The target is a DUF465 domain-containing protein from Azospirillaceae.

Target sequence: MSDKLRHVVERFPDLEEMIKQHSADNRFFRSLCEDYGEAVEILRGWEASNSGRRSKRTAACRALIADLEQEILLELQSRIDGV

Starting nanobody, numbered sequentially: EVQLVESGGGLVQAGGSLRLFCAASGFNLRFFALAWLRQAPGKRREWVADINSDGITKYADSVKDRFTISRDNAKNTVSLQMNSLKPEDTAIYFCARGLSHGDGISLRDPDDIHYWGQGTQVTVSS

Backbone model:
Amino acid sequence: MSDKLRHVVERFPDLEEMIKQHSADNRFFRSLCEDYGEAVEILRGWEASNSGRRSKRTAACRALIADLEQEILLELQSRIDGV
Amino acid sequence: EVQLVESGGGLVQAGGSLRLFCAASGFNLRFFALAWLRQAPGKRREWVADINSDGITKYADSVKDRFTISRDNAKNTVSLQMNSLKPEDTAIYFCARGLSHGDGISLRDPDDIHYWGQGTQVTVSS
């Protein structure tokens, strides 16, 4: 069981069972969820940092997170539609 | 698992060309920035070029106009075309992936790189 699915489930709690099922069935979707969890942890690390690079790095992490969220939702919609 | 595997290195005469390839697996290339870095003997690792998820490229001044980075999302590969090679280009070349996206951040800072390949040797003889 991957802790990296935890972040995706926390973000989309109403979709938990579909996330777990699709992650088990689809390697690319599983990797998207794992990458999402990694990006969230990296974001939290930068948010806690006093580095002068914090602002630019958190912006980049948030942009990646938004792109991953969109792809995760598209994959789940495709599963609903049978495509 | 995320894997990056470099190939295409070798021995070449000064003025010659080589094309390096990085085969990526375990992630969807389209969401990430990828870079080439190099390390010559006795020197720190040097950023060479990167390409972001939007296809925007950046180059070190020392390689600009001689090297071209490109990506093929369908093949999940990134390549580095190296022309007009000089002995100073002799190094181990590494493919790297980072989570930077969108606003011009490059992978110059190794703290922004989370996965590395094993590297491929390029040797340019005079």
């Amino acid at each position: 069981m991957s802790d990296k699915l935890r972040h995706v489930v926390e973000r989309f709690p109403d979709l938990e069972e579909m996330i777990k099922q699709h992650s088990a069935d689809n390697r690319f979707f599983r990797s998207l969820c794992e990458d999402y969890g990694e990006a969230v942890e990296i974001l939290r690390g930068w948010e806690a940092s006093n580095s002068g690079r914090r602002s630019k790095r958190t912006a980049a992490c948030r942009a990646l997170i938004a792109d991953l969220e969109q792809e995760i939702l598209l994959e789940l919609q495709s599963r609903i539609d049978g495509v | 698992e995320v894997q990056l595997v470099e190939s295409g290195g070798g021995l070449v005469q000064a003025g010659g060309s080589l094309r390096l390839f990085c085969a990526a697996s375990g992630f969807n290339l389209r969401f990430f920035a990828l870079a080439w870095l190099r390390q010559a003997p006795g020197k720190r690792r040097e950023w060479v070029a990167d390409i972001n998820s939007d296809g925007i490229t950046k180059y070190a001044d020392s390689v600009k106009d001689r090297f071209t980075i490109s990506r093929d999302n369908a093949k999940n590969t990134v390549s580095l075309q190296m022309n007009s090679l000089k002995p100073e280009d002799t190094a181990i070349y590494f493919c790297a992936r980072g989570l930077s996206h969108g606003d011009g951040i490059s992978l110059r800072d190794p703290d922004d790189i989370h996965y590395w390949g094993q590297g491929t040797q390029v040797t340019v003889s005079s």

All structures and all shifts in binding described here are computed predictions, and none has been checked by measurement.

Trial 1 makes the change L99I in the binder's CDR3, and it is expected to help. L99 rests against target residues A39, I42 and L64. I99 keeps I42 and L64, gives up A39 and reaches A60 and C61. Isoleucine is the same size as leucine but branches closer to the backbone, so the gain probably comes from a shape better suited to this nonpolar patch. Elsewhere, binder D109 gains a salt bridge to target R57, while binder D111 loses its bridge to target R53. This design becomes the current lead.

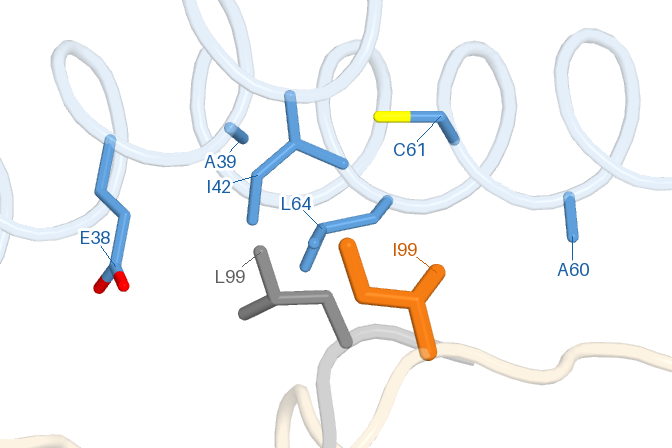
L99I is shown among target residues A39, I42, A60, C61 and L64, with the old side chain gray, the new one orange and the target's residues blue. Throughout, dashed lines are the polar contacts of just the one model drawn; the discussion ignores those that don't recur across predictions.

Trial 2 tries D112Q, also in CDR3, which is computed to be highly unfavorable. In the current lead, D112 forms salt bridges with the target's R53 and R57. Glutamine is longer and neutral, so it cannot offer these arginines an opposite charge. The variant cannot be placed reliably on the target, which leaves that explanation an inference from the old contacts.

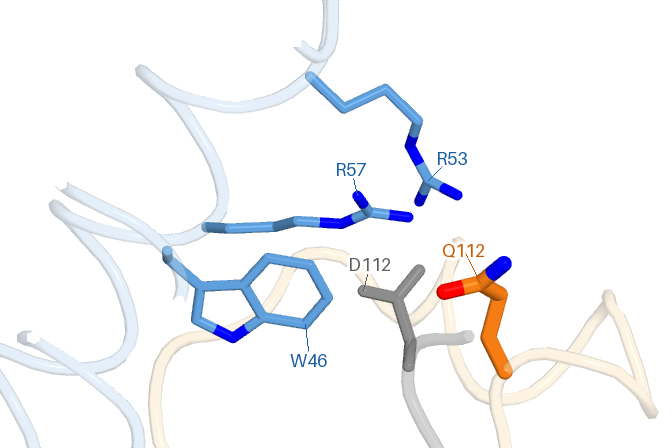
D112Q is laid onto the earlier design's pose, beside target W46, R53 and R57.

With D112T, trial 3 is expected to give a much weaker binder than the current lead. Threonine is short and has a hydroxyl that can form hydrogen bonds, yet no dependable complex emerges. Since a short neutral residue fares as badly as a long one, the lost charge pairing with target R53 and R57 is a likelier cause than length.

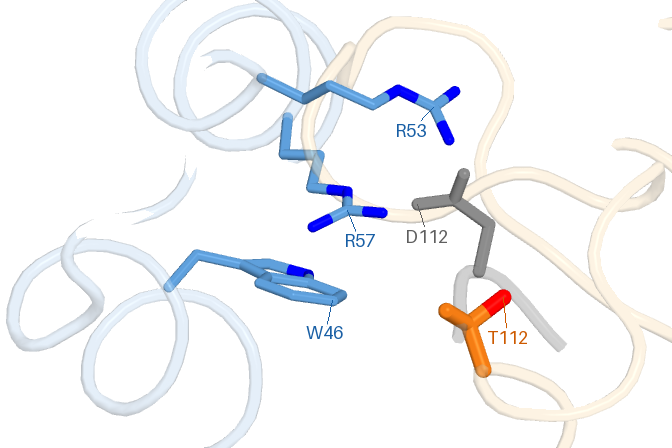
D112T is overlaid on the earlier pose, with target W46, R53 and R57.

Trial 4 moves to CDR1 with F31H, a change expected to hurt badly. Binder F31 spreads across target L32, L64, D67, L68 and E71. Histidine still touches L64, L68 and E71 and adds a hydrogen bond to E71, but it loses L32 and D67. A smaller, more polar ring apparently covers this leucine-rich surface too poorly for the hydrogen bond to compensate.

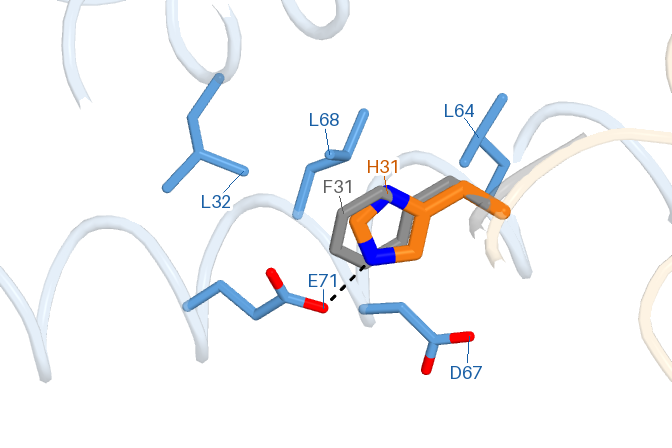
F31H appears with target L32, L64, D67, L68 and E71.

F31Y, in trial 5, is computed to be strongly unfavorable. Tyrosine keeps the phenylalanine's contacts with target L64, D67 and L68 but loses L32 and E71. The effects spread: binder N28 loses its hydrogen bond to target D35, binder R30 its salt bridge to target E71, and binder I105 its contact with target R57. The added hydroxyl may not fit here without shifting the whole binder.

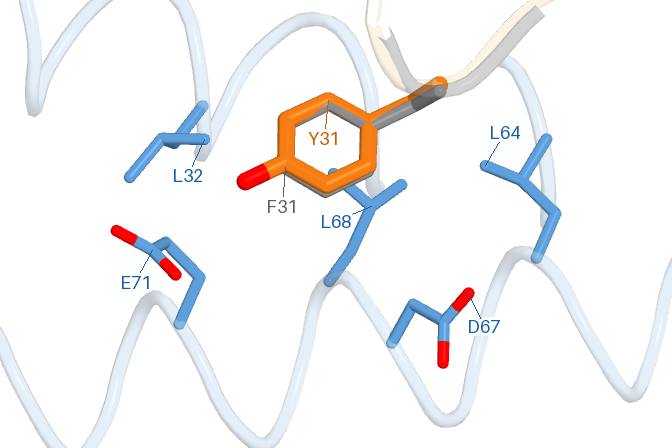
F31Y is drawn against target L32, L64, D67, L68 and E71.

Trial 6 introduces D112Y, and the result is expected to be a far weaker binder. A bulky, uncharged ring replaces the carboxylate that pairs with target R53 and R57. Aromatic rings can stack against arginine, but the modelled complex is too uncertain to show any such replacement for the salt bridges.

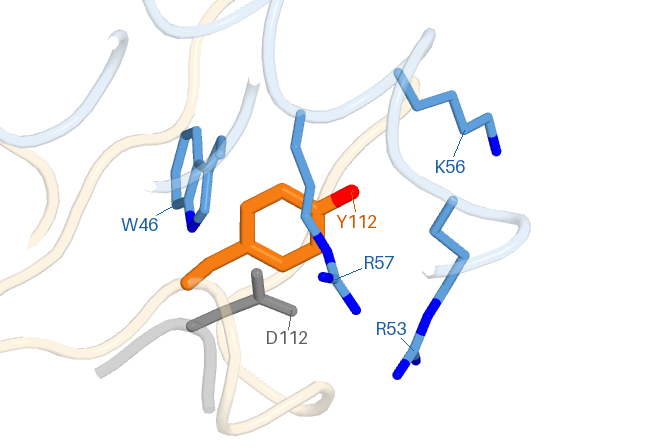
D112Y is shown near target W46, R53, K56 and R57.

In trial 7, the CDR1 change F32S is expected to hurt severely. Binder F32 lies against target D35 and L64, and serine is probably too small and polar to fill the space left by the ring. Its own contacts cannot be read, because the variant has no well-defined position on the target.

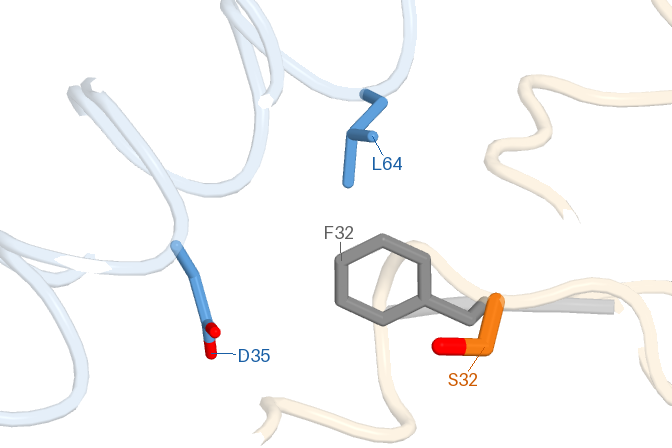
F32S is placed on the earlier design's pose, next to target D35 and L64.

Trial 8 tests F31S, which is computed to be very unfavorable. The change removes the ring that covers target L32, L64 and L68, and no trustworthy binding arrangement is found. Together with histidine and tyrosine, serine suggests that this position needs both bulk and a nonpolar surface. The current lead still carries only L99I.

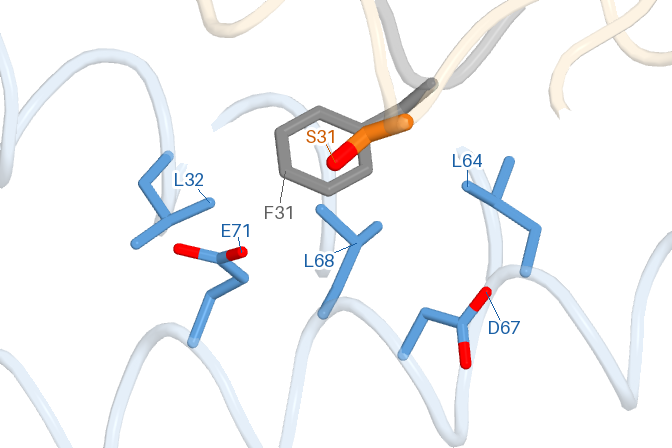
F31S is seen with target L32, L64, D67, L68 and E71.

Trial 9 makes the CDR1 change N28Q, and the variant is expected to be a stronger binder. Binder N28 forms hydrogen bonds with target S31 and D35, whereas the longer glutamine leans on target F28 instead. Binder R97 gains a salt bridge to target D35, although binder F31 loses target L64 and binder D109 loses its bridge to target R53. One reading is that glutamine finds useful packing while freeing D35 on the target for a charged partner. The current lead now carries L99I and N28Q.

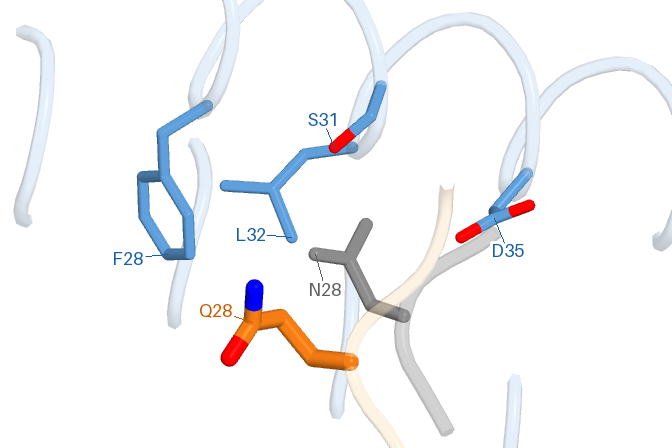
N28Q is shown with target F28, S31, L32 and D35.

G104D, the CDR3 change in trial 10, is expected to hurt. Glycine only grazes target K56, while aspartate settles against it without forming a salt bridge. Binder D109 also regains its bridge to target R53. These added contacts do not explain the outcome, though the loop may depend on the backbone freedom that glycine allows.

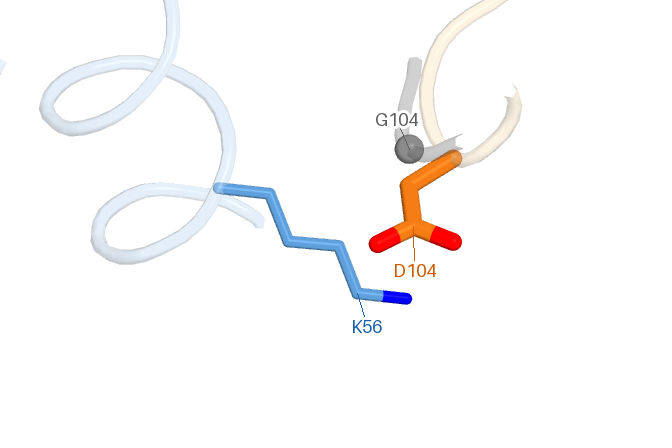
G104D is drawn beside target K56.

Trial 11 turns to CDR2 with D54G, which is computed to be unfavorable. Neither residue makes lasting contact with the target, so any effect is presumably indirect. In the variant, binder Q28 forms hydrogen bonds with target S31 and D35, and binder R97 loses its salt bridge to D35. That partly reverses the rearrangement of trial 9, although the contacts do not show how the change causes it.

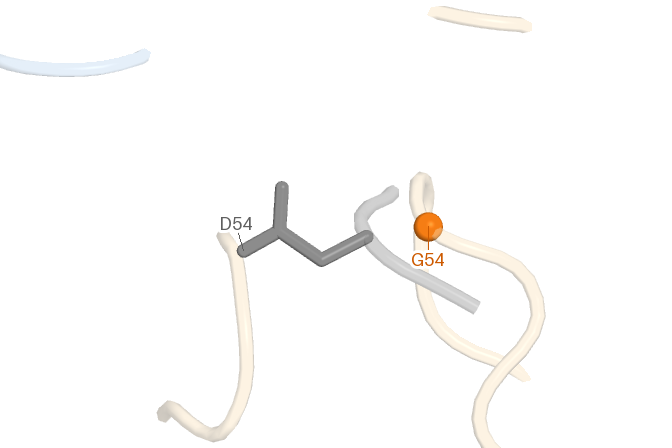
D54G is shown with no target residue close enough to be drawn.

A weaker binder is expected from D103G, the CDR3 change in trial 12. This position has no consistent target partner before or after. Binder Q28 gains a hydrogen bond to target S31 and binder F31 recovers target L64, but the salt bridge between binder R97 and target D35 is again lost. A more flexible loop may hold the arginine less well.

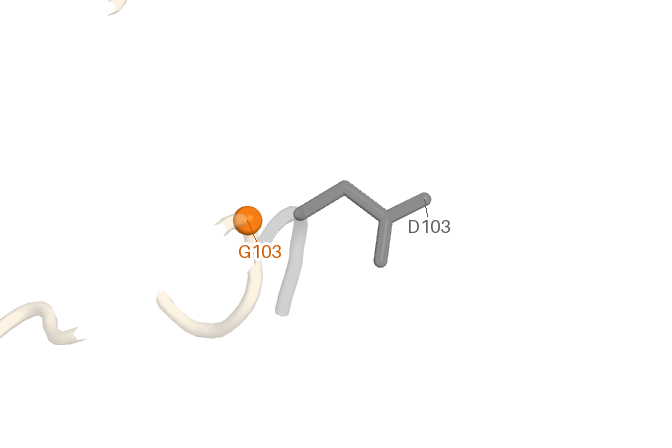
D103G appears without target residues, as none lies near enough.

Trial 13 tries S100T in CDR3, and it is expected to hurt. Serine and threonine alike only brush target A60. Binder Q28 gains hydrogen bonds to target S31 and D35, and binder F31 regains target L64, while binder I105 loses target R57 and binder R97 loses target D35. Trials 11 to 13 all give up that last salt bridge, which suggests it matters more than the contacts gained, though no trial tests it alone. None of these changes is kept.

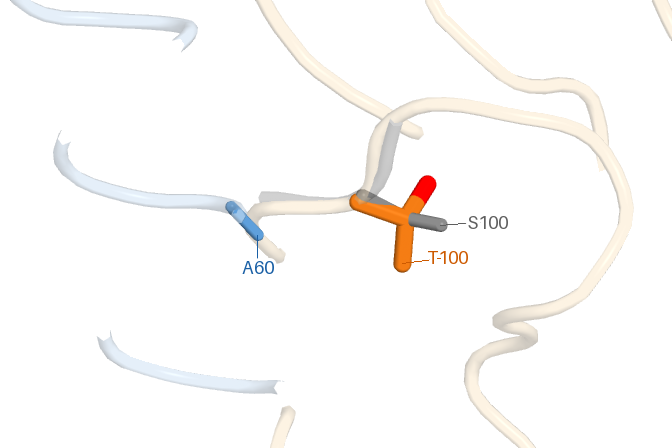
S100T is shown next to target A60.

In trial 14, the CDR3 change H114V is computed to be highly unfavorable. Binder H114 sits against target I42, part of the nonpolar patch that binder I99 also touches. Valine is more hydrophobic but shorter, and it may lack the reach or flat shape of the ring. The variant's placement is too doubtful to confirm this.

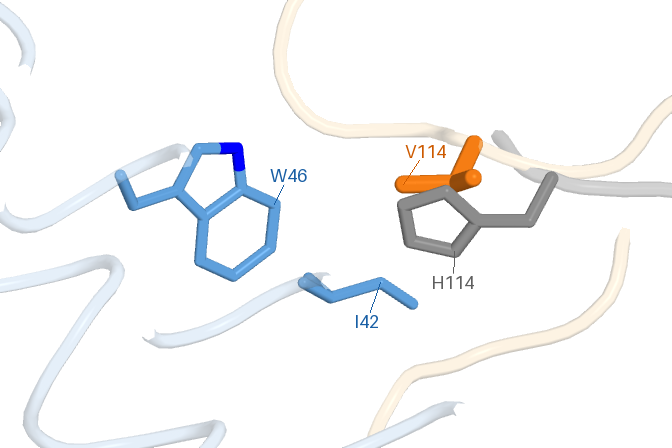
H114V is drawn with target I42 and W46.

Trial 15 makes the change F32N, which is expected to give a much weaker binder. Asparagine could in principle form a hydrogen bond with target D35, but no convincing complex is predicted. As with serine, the likely cost is the loss of a broad ring lying against target D35 and L64.

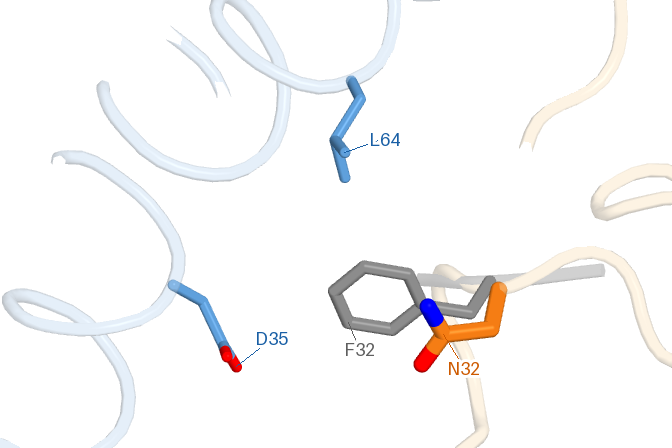
F32N is superimposed on the earlier pose, alongside target D35 and L64.

I105L, in trial 16, is computed to be about neutral. In CDR3, I105 lies along target K56 and R57, and leucine keeps these contacts while adding R53. Lysine and arginine have long hydrocarbon stems that seem to accept either shape. The extra contact brings no clear predicted benefit, so the current lead keeps isoleucine.

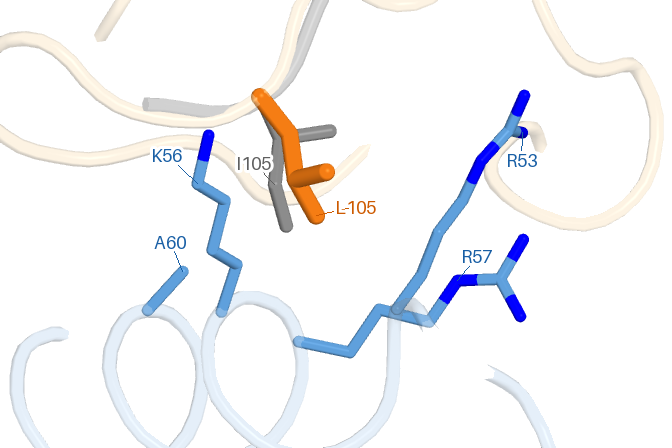
I105L is shown among target R53, K56, R57 and A60.

Trial 17 tests D112N, and it is expected to hurt greatly. Asparagine nearly matches aspartate in size and shape, which makes this the cleanest test of the charge facing target R53 and R57. As with glutamine, threonine and tyrosine, the variant finds no reliable position on the target. The missing negative charge is the simplest explanation for all four.

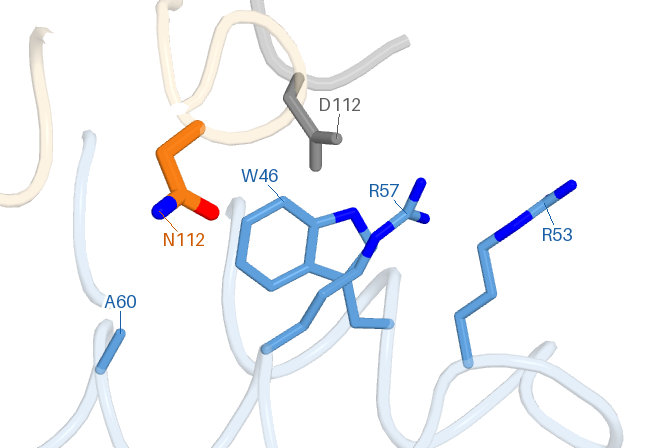
D112N appears with target W46, R53, R57 and A60.

Trial 18 introduces D111E in CDR3, which is expected to make little difference. Binder D111 only skims target W46 and R57, while the longer glutamate forms a salt bridge with R57. That arginine already pairs with binder D109 and D112, so another acidic partner may have little to add. The change is not carried forward.

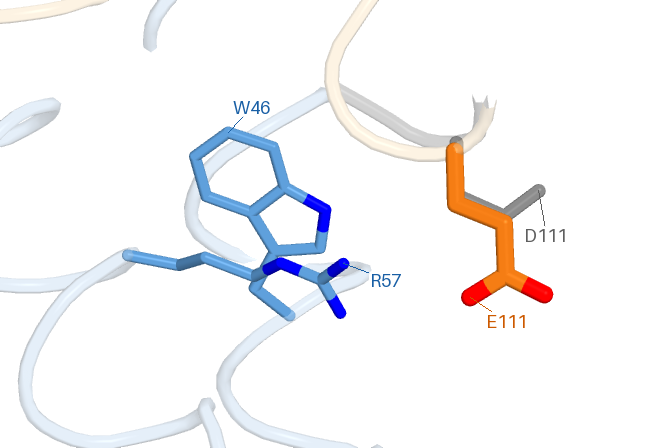
D111E is drawn beside target W46 and R57.

The best design overall is the lead from trial 9, carrying L99I and N28Q. It is expected to be a much stronger binder than the starting nanobody, and its interface is predicted with moderate confidence.

Final sequence: EVQLVESGGGLVQAGGSLRLFCAASGFQLRFFALAWLRQAPGKRREWVADINSDGITKYADSVKDRFTISRDNAKNTVSLQMNSLKPEDTAIYFCARGISHGDGISLRDPDDIHYWGQGTQVTVSS

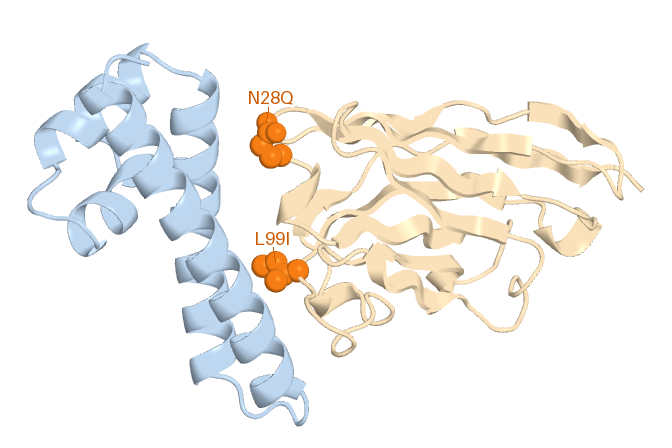
The whole final complex is shown with the target pale blue, the binder pale orange and the side chains from L99I and N28Q as orange spheres.

The predictions favor a binder that covers the nonpolar surface of this target's helices and matches the charges around it. In CDR3, position 99 does better with isoleucine than leucine against target I42, A60, C61 and L64, and position 114 does far better with histidine than valine beside target I42. In CDR1, phenylalanine is preferred at position 31, against target D67, L68 and E71, and at position 32, against target D35 and L64. Glutamine at binder position 28 adds packing against the target's F28.

Among the charges, the clearest predicted need is for aspartate at binder position 112, facing target R53 and R57. The modelled interface also pairs binder R97 with target D35 and E38, binder R30 with target E71 and binder D109 with target R57, though these positions are never varied. Binder position 105 accepts isoleucine or leucine, and position 111 accepts either acidic residue.

The predictions argue against neutralizing binder D112, against smaller or more polar residues at binder F31 and F32, and against trading the salt bridge from binder R97 to target D35 for hydrogen bonds nearby. They also favor keeping binder D54, S100, D103 and G104, where the changes tried are expected to hurt even though these residues have little or no contact with the target.